Mutating an antibody Fv against UPF0291 protein C0604_09685

A phenylalanine, flanked on its helix by a tyrosine and a second phenylalanine, marked the binding site on UPF0291 protein C0604_09685 from the Terrabacteria group. Aliphatic and charged side chains surrounded this aromatic strip. All structures here were modeled, so every effect on binding should be read as a prediction.

Target sequence: MKEKERLDRINQLARKQKSEGLSEEEKKEQKILREEYLKAFRKQFRQQLDSIRIVDEKDKNKGMN

Starting Fv: VH: QVQLVESGGGLVQPGGSLRLSCAASGFTFSNYAMSWVRQAPGKGLEWVSAIVPGVDMTYYADSVKGRFTISRDNSKNTLYLQMNSLRAEDTAVYYCARVGFTRDEDLLFDVWGQGTLVTVSS VL: QSALTQPASVSGSPGQSITISCTGTSSNIGGYNAVSWYQQHPGKAPKLMIYGDSNRPSGVSNRFSGSKSGNTASLTISGLQAGDEADYYCSSDLGDEIRAVFGTGTKVEIK

Predicted starting complex, target first:
Amino acid sequence: MKEKERLDRINQLARKQKSEGLSEEEKKEQKILREEYLKAFRKQFRQQLDSIRIVDEKDKNKGMN
Amino acid sequence: QVQLVESGGGLVQPGGSLRLSCAASGFTFSNYAMSWVRQAPGKGLEWVSAIVPGVDMTYYADSVKGRFTISRDNSKNTLYLQMNSLRAEDTAVYYCARVGFTRDEDLLFDVWGQGTLVTVSS
Amino acid sequence: QSALTQPASVSGSPGQSITISCTGTSSNIGGYNAVSWYQQHPGKAPKLMIYGDSNRPSGVSNRFSGSKSGNTASLTISGLQAGDEADYYCSSDLGDEIRAVFGTGTKVEIK
Repeated sequence: MKEKERLDRINQLARKQKSEGLSEEEKKEQKILREEYLKAFRKQFRQQLDSIRIVDEKDKNKGMN
Repeated sequence: QVQLVESGGGLVQPGGSLRLSCAASGFTFSNYAMSWVRQAPGKGLEWVSAIVPGVDMTYYADSVKGRFTISRDNSKNTLYLQMNSLRAEDTAVYYCARVGFTRDEDLLFDVWGQGTLVTVSS
Repeated sequence: QSALTQPASVSGSPGQSITISCTGTSSNIGGYNAVSWYQQHPGKAPKLMIYGDSNRPSGVSNRFSGSKSGNTASLTISGLQAGDEADYYCSSDLGDEIRAVFGTGTKVEIK
């Protein structure tokens, strides 16, 4: 399943869940699609990790010296 | 500077509703999963909810499932927690936390707000 | 649902080392799920001290170290200082790297 198709189907299932609920088959599908999406999301986030240290405590230290 | 600021806490009666907000600044909010973590007075931290960016995917602790709704508005850099059917055991300071991951996909919470107090009392 | 167990308090003298334990189950800590540690001073927000079992974020003193073995993670604070008096919480994910569980918390006292 392509990434856009997975995203659209996840959103569709979420909307259906809020309005009428999901069948047992749809719940299984939702779980699989969410796990696949999270895996891809964490992989993309992993590539951004080195910039997660935007502010260092040393760089924020003012007036101490 | 990365900052999270919660608001919307207050006193509410059991069965009532309250909506918390968390204003984010200093980072690309739309790229991050976000979480709510609460702490009852004199007690430990309890994870409450998380939301994944760019998709309608939300997660809840069993204790709040069906009563709380996490949401976000990326145009306002704001995370929300709608709390319905409140109970005395929901009394806590509610923290907004930024979700992070290591290269090995290890979960962490690297930025926290100051918290907002919710008191559920008759 | 599986709360992580920590001692209620640990105390030490200035300059000494202390270790805080965090015990879970095979479904979290023992299941290779990474542990992170948070420091919280009274009235303040938690601060990330250790992630991925043993890594320190920038700006955290090397006096803080983390380790994990079996179902137990440990945070060691060496060279205890007055500023280390705080509550400390461990956390692990629930196997899906998005949901988390926290430990019961440990108060560190300097005597």

Numbering is sequential along each chain. Antibody residues carry the label VH or VL, and unlabeled residues belong to the target. Initially, VH CDR-H2 covered Tyr37 and Phe41 and reached the stretch from Leu7 to Lys18, while VH CDR-H3 met Phe41, Arg42, Phe45 and Arg46.

1. The first design combined VH P53V and VH G100V. VH Pro53 had rested against Phe41, while VH Gly100 had grazed Phe45. It ranked far lower than the start, which remained the running best. No reliable binding pose emerged. One or both branched side chains may have distorted a loop, but their effects could not be separated.

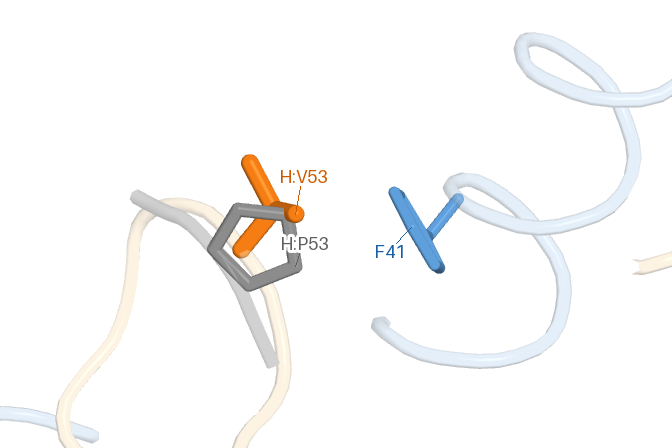
VH P53V is overlaid on the earlier pose beside Phe41, with the old side chain gray, the new one orange and the target blue. Each close-up shows one of several predicted models, with close polar atoms joined by dashes; the text goes by what most predictions agree on, which may be fewer bonds.

2. VH G100S and VH T102S changed two lightly engaged residues, the glycine near Phe45 and the threonine near Arg46 and Leu49. The predicted effect was positive, and both mutations entered the running best. VH Ser100 now packed against Phe45, while VH Ser102 stayed peripheral. Filling a small gap plausibly helped, although neither mutation was tested alone.

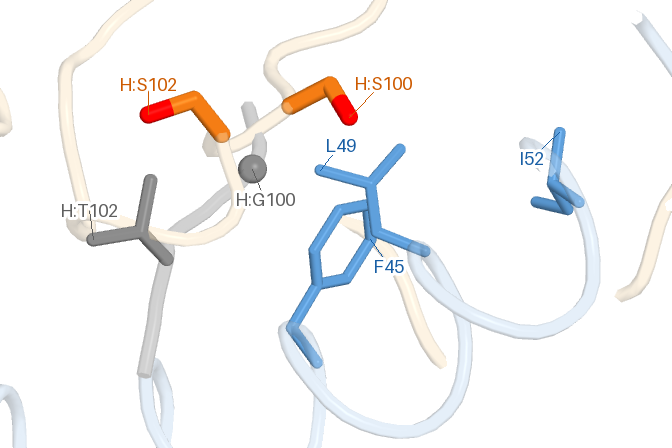
VH G100S and T102S are shown with Phe45, Leu49 and Ile52.

3. VH V55I enlarged a valine nestled among Leu7, Ile10 and Tyr37. This design came out far behind in the prediction and was dropped. Isoleucine kept the same partners, but neighboring VH Asp56 lost its packing on Ala14, suggesting that the extra carbon displaced a closely fitted loop.

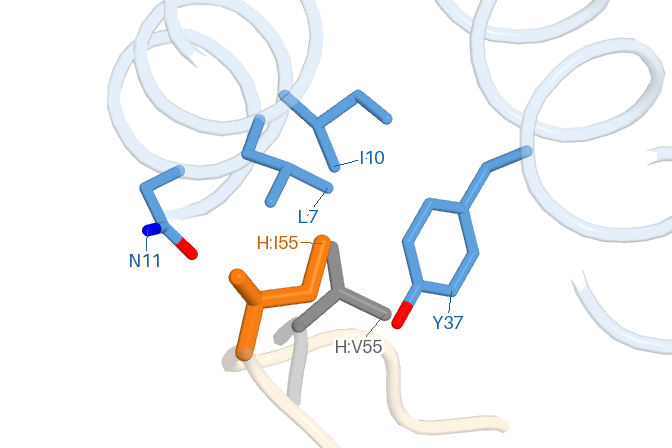
VH V55I is shown among Leu7, Ile10, Asn11 and Tyr37.

4. VH Y32L replaced a tyrosine lying against Phe45, and VH V55G removed the side chain touching Leu7, Ile10 and Tyr37. The pair ranked far lower than the running best. The complex could not be modeled with confidence, perhaps because two hydrophobic patches were disturbed at once.

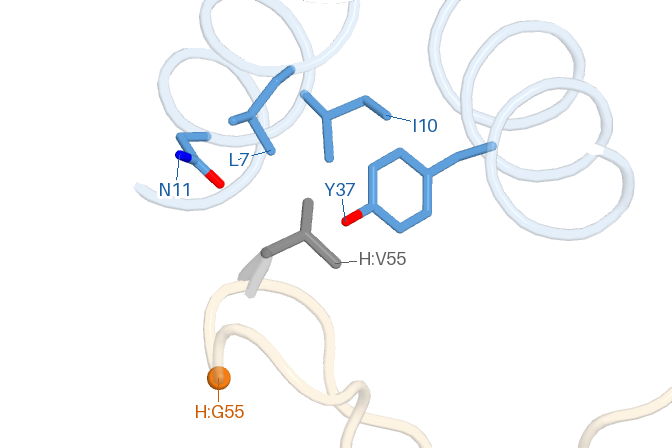
VH V55G is overlaid on the earlier pose near Leu7, Ile10 and Tyr37.

5. VH P53A and VH S100T altered the proline on Phe41 and the serine on Phe45. Their predicted effect was negative, and neither was kept. Both contacts survived, and VH Ala53 added a backbone hydrogen bond to Tyr37, so the contacts did not explain the decline.

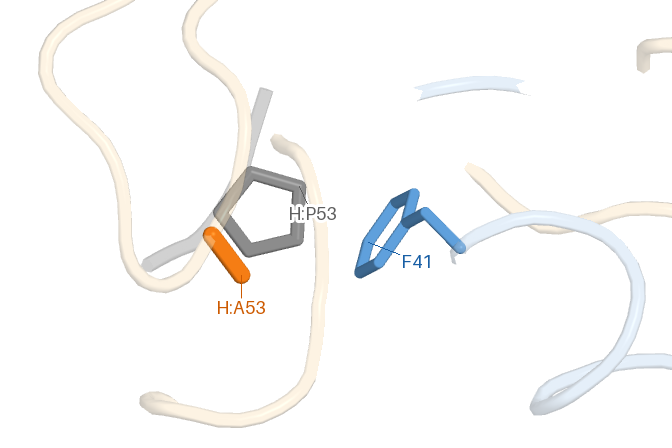
VH P53A is shown beside Phe41.

6. VH D56N came with VH T58E. The aspartate had touched Asn11 and Ala14 and formed a salt bridge with Lys18, while the threonine had brushed Arg34. The design came out behind the running best in the prediction. Asparagine preserved the Asn11 and Ala14 contacts but lost the bridge, and glutamate only skimmed Lys18 and Arg34. The missing charge pair was a likely cost.

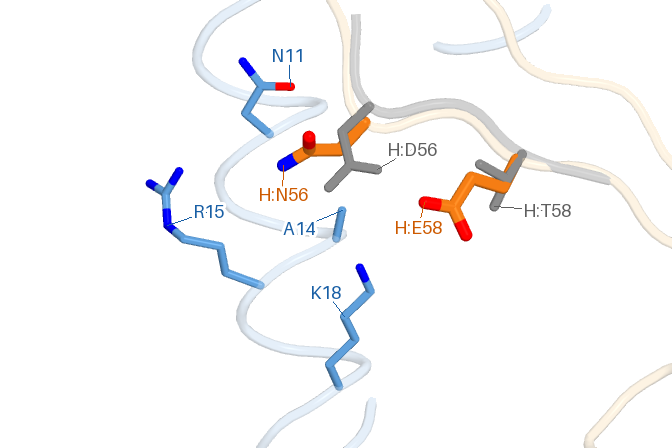
VH D56N and T58E are shown with Asn11, Ala14, Arg15 and Lys18.

7. VH Y59T and VL S58R replaced a tyrosine in faint contact with Arg34 and Leu38 and a serine just reaching the target's Asp56. The predicted effect was strongly negative, and both were discarded. The pose shifted, with VL Arg58 against Arg53 and VH Thr59 lacking a steady partner. Either mutation could have driven this rearrangement.

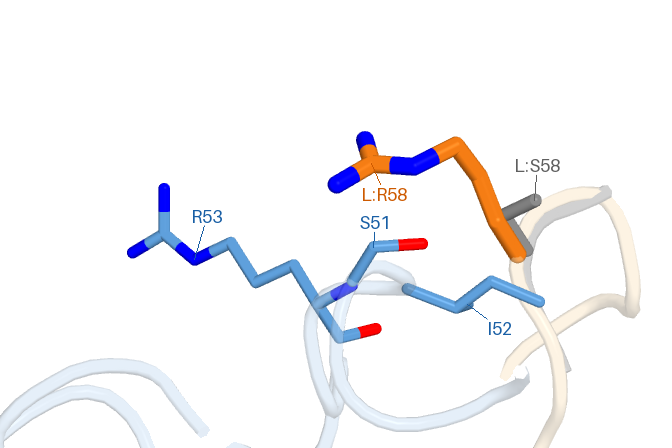
VL S58R is shown near Ser51, Ile52 and Arg53, with the old binder overlaid on the new pose.

8. VH N31I replaced an asparagine that had only grazed Phe41, Phe45 and Gln48. The design ranked higher and became the running best. Isoleucine settled against Phe45 and Gln48, and VH Phe101 gained a backbone hydrogen bond to Arg46, although some packing elsewhere was lost. A nonpolar side chain probably suited this edge of the aromatic strip better.

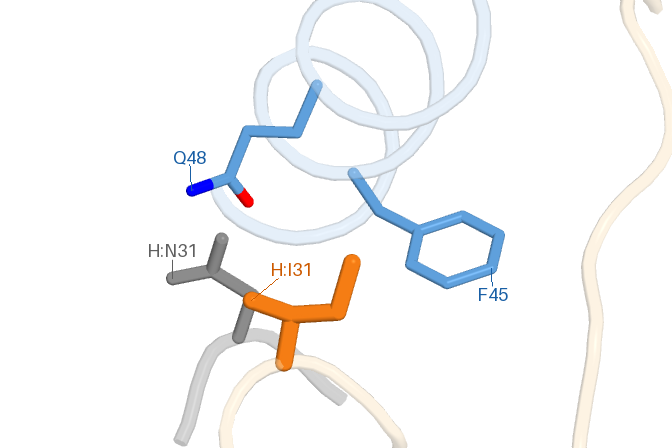
VH N31I is shown with Phe45 and Gln48.

9. VL I98F put a ring in place of the isoleucine contacting Leu38. It ranked lower, so isoleucine stayed. Phenylalanine still reached Leu38, but VH Ile31 lost its packing on Phe45, as did VH Ala33 on Phe41. The added bulk may have nudged the helix.

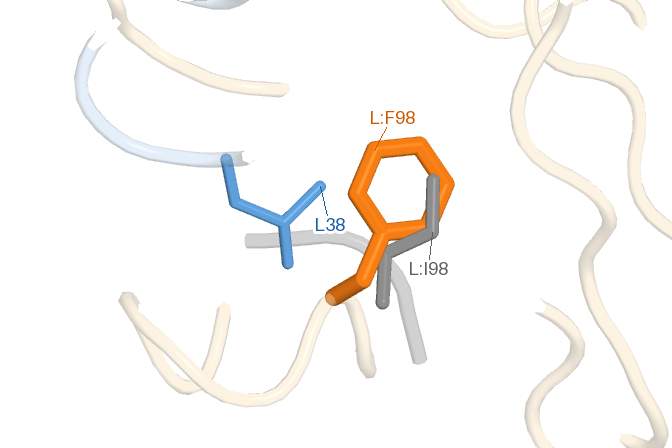
VL I98F is shown beside Leu38.

10. VH F101E was paired with VL S58M. The phenylalanine had lain against Phe41, Arg42 and Phe45, whereas the serine had no stable contact. In the prediction, this design fell far behind the running best. Glutamate formed a salt bridge with Arg46 but left Phe41, and methionine merely brushed Lys60. The new charge pair probably could not repay the lost aromatic packing.

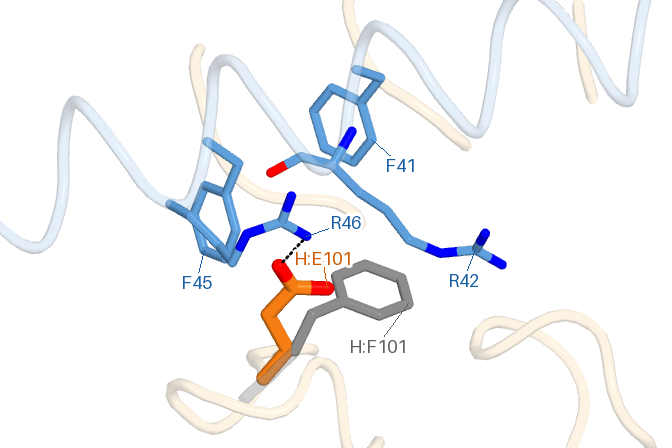
VH F101E is shown with Phe41, Arg42, Phe45 and Arg46.

11. VH F101W and VL S58D changed the same phenylalanine on the aromatic strip and the same unengaged serine. The ranking was essentially unchanged, and neither was adopted. Tryptophan kept the old partners and added Leu38, while aspartate made no steady contact. Packing lost at VH Ile31, VH Ala33 and VH Met57 may have offset the gain.

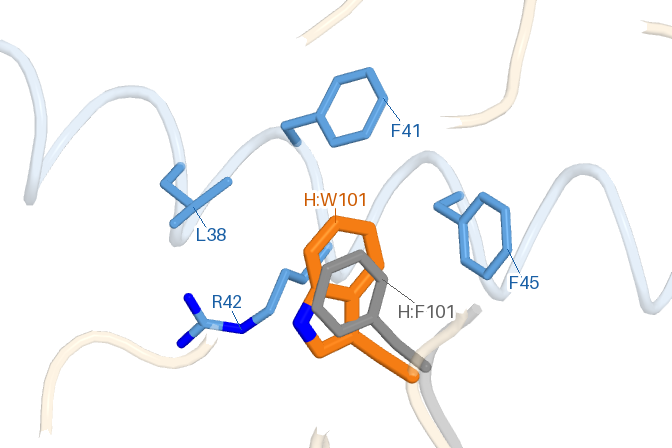
VH F101W is shown with Leu38, Phe41, Arg42 and Phe45.

12. VH V52L lengthened a valine touching Leu38 and Phe41, and VH L108Y replaced a leucine with no lasting target contact. The design came out about level, leaving the running best in place. VH Leu52 exchanged Leu38 for Tyr37, and VH Tyr108 grazed Arg46. Contacts seemed to be redistributed without net benefit.

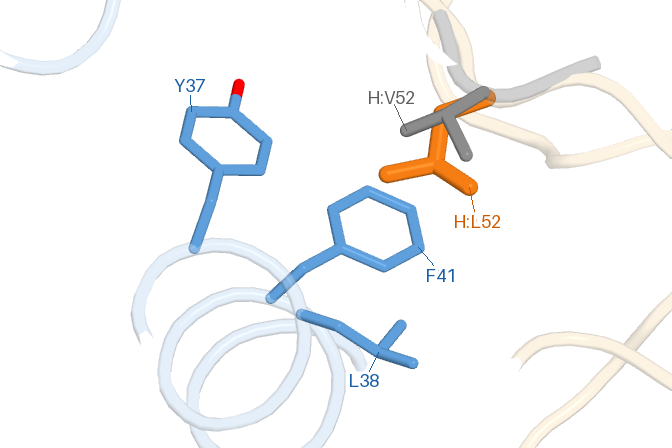
VH V52L is shown with Tyr37, Leu38 and Phe41.

13. VH G54W placed a large ring where glycine had lightly touched Leu7 and Tyr37. It ranked far lower and was dropped. Tryptophan made only glancing contacts, while VH Val52 lost its packing on Phe41 and VH Asp56 on Asn11. The turn probably depended on glycine's small size or backbone freedom.

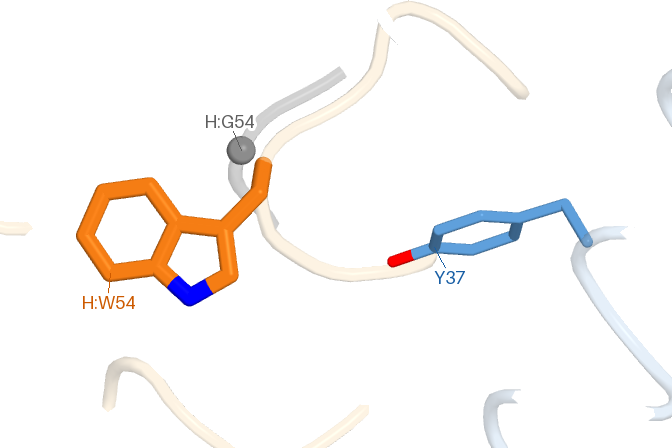
VH G54W is shown beside Tyr37.

14. VH R103N accompanied VL P57K. The arginine had paired with Asp50 and touched Asn65, but also sat near the like-charged Arg46; the proline had brushed Met64. The predicted effect was roughly neutral, and neither was retained. Asparagine only skimmed Arg46, and lysine found no steady partner. Relief of repulsion may have balanced the lost salt bridge.

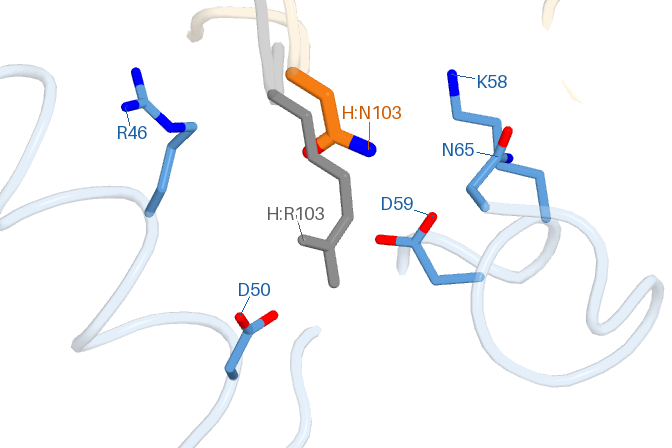
VH R103N is shown with Arg46, Asp50 and Asn65.

15. VH Y59I and VH F101E replaced the tyrosine bordering Arg34 and Leu38 and the phenylalanine on Phe41, Arg42 and Phe45. The design ranked far below the running best. Isoleucine grazed Arg34, while glutamate bridged both Arg42 and Arg46 but again lost Phe41. This pointed once more to the ring's value, although VH F101E was never tested alone.

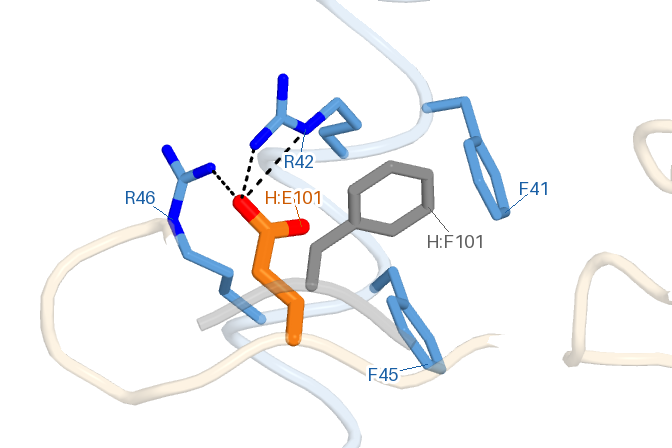
VH F101E is shown among Phe41, Arg42, Phe45 and Arg46.

16. VH L108Y, now on its own, replaced the leucine that lacked a steady partner. It roughly tied with the running best and was not carried forward. Tyrosine hydrogen-bonded to Arg46, and VH CDR-H1 gained contacts with Leu49 and Ile52. Packing lost on Leu38, Phe41 and Phe45 may have canceled these gains.

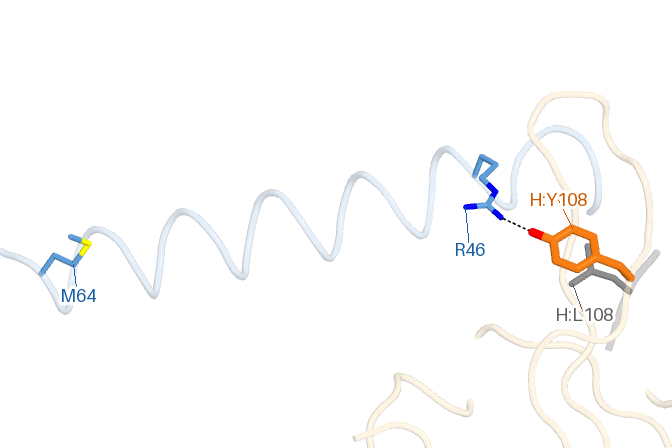
VH L108Y is shown with Arg46 and Met64.

17. VH F101Y added a hydroxyl to the ring on Phe41, Arg42 and Phe45, and VL I98L reshaped the side chain on Leu38. The pair came out ahead in the prediction and was kept. Tyrosine held Phe41, Arg42 and the backbone hydrogen bond to Arg46 but no longer packed against Phe45; leucine stayed on Leu38. The contacts offered no clear explanation, and neither mutation could be credited alone.

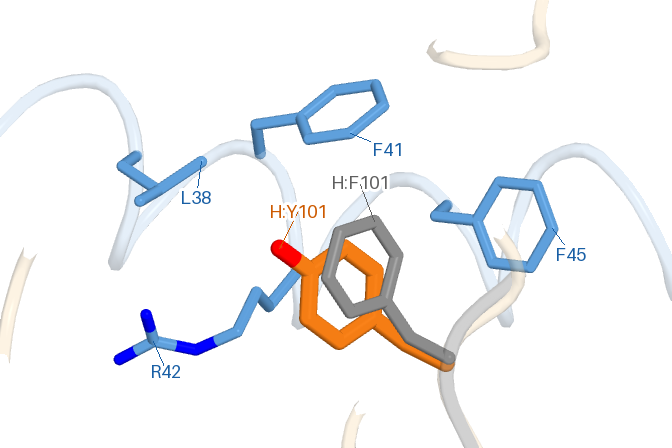
VH F101Y is shown with Leu38, Phe41, Arg42 and Phe45.

Design 17 was the overall best, carrying VH N31I, G100S, F101Y and T102S with VL I98L. It ranked far higher than the start, and its interface was predicted with confidence.

Final Fv: VH: QVQLVESGGGLVQPGGSLRLSCAASGFTFSIYAMSWVRQAPGKGLEWVSAIVPGVDMTYYADSVKGRFTISRDNSKNTLYLQMNSLRAEDTAVYYCARVSYSRDEDLLFDVWGQGTLVTVSS VL: QSALTQPASVSGSPGQSITISCTGTSSNIGGYNAVSWYQQHPGKAPKLMIYGDSNRPSGVSNRFSGSKSGNTASLTISGLQAGDEADYYCSSDLGDELRAVFGTGTKVEIK

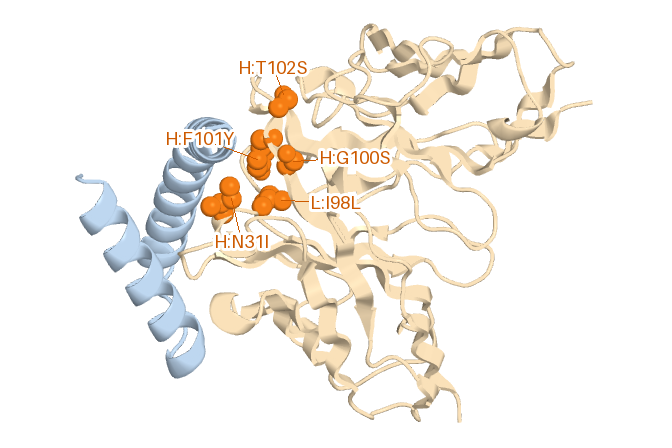
The final complex is shown with the target pale blue, the binder pale orange and the mutated side chains as orange spheres.

Against this target, the predictions favored closely fitted cover of the aromatic strip. VH Ala33, VH Val52, VH Pro53 and an aromatic residue at VH 101 surrounded Phe41, while VH Tyr32 and the small VH Ser100 covered Phe45. Aliphatic side chains suited the margins: isoleucine at VH 31 by Gln48 and Leu49, valine at VH 55 by Leu7, Ile10 and Tyr37, and leucine or isoleucine at VL 98 by Leu38. Acidic residues complemented the basic rim, with VH Asp56 facing Lys18 and VH Glu105, which was never varied, facing Arg42.

The predictions disfavored extra bulk at VH 54, VH 55 and VL 98. Less certainly, because those mutations came in pairs, they also argued against replacing VH Pro53 or VH Tyr59, neutralizing VH Asp56, or trading the ring at VH 101 for a salt bridge.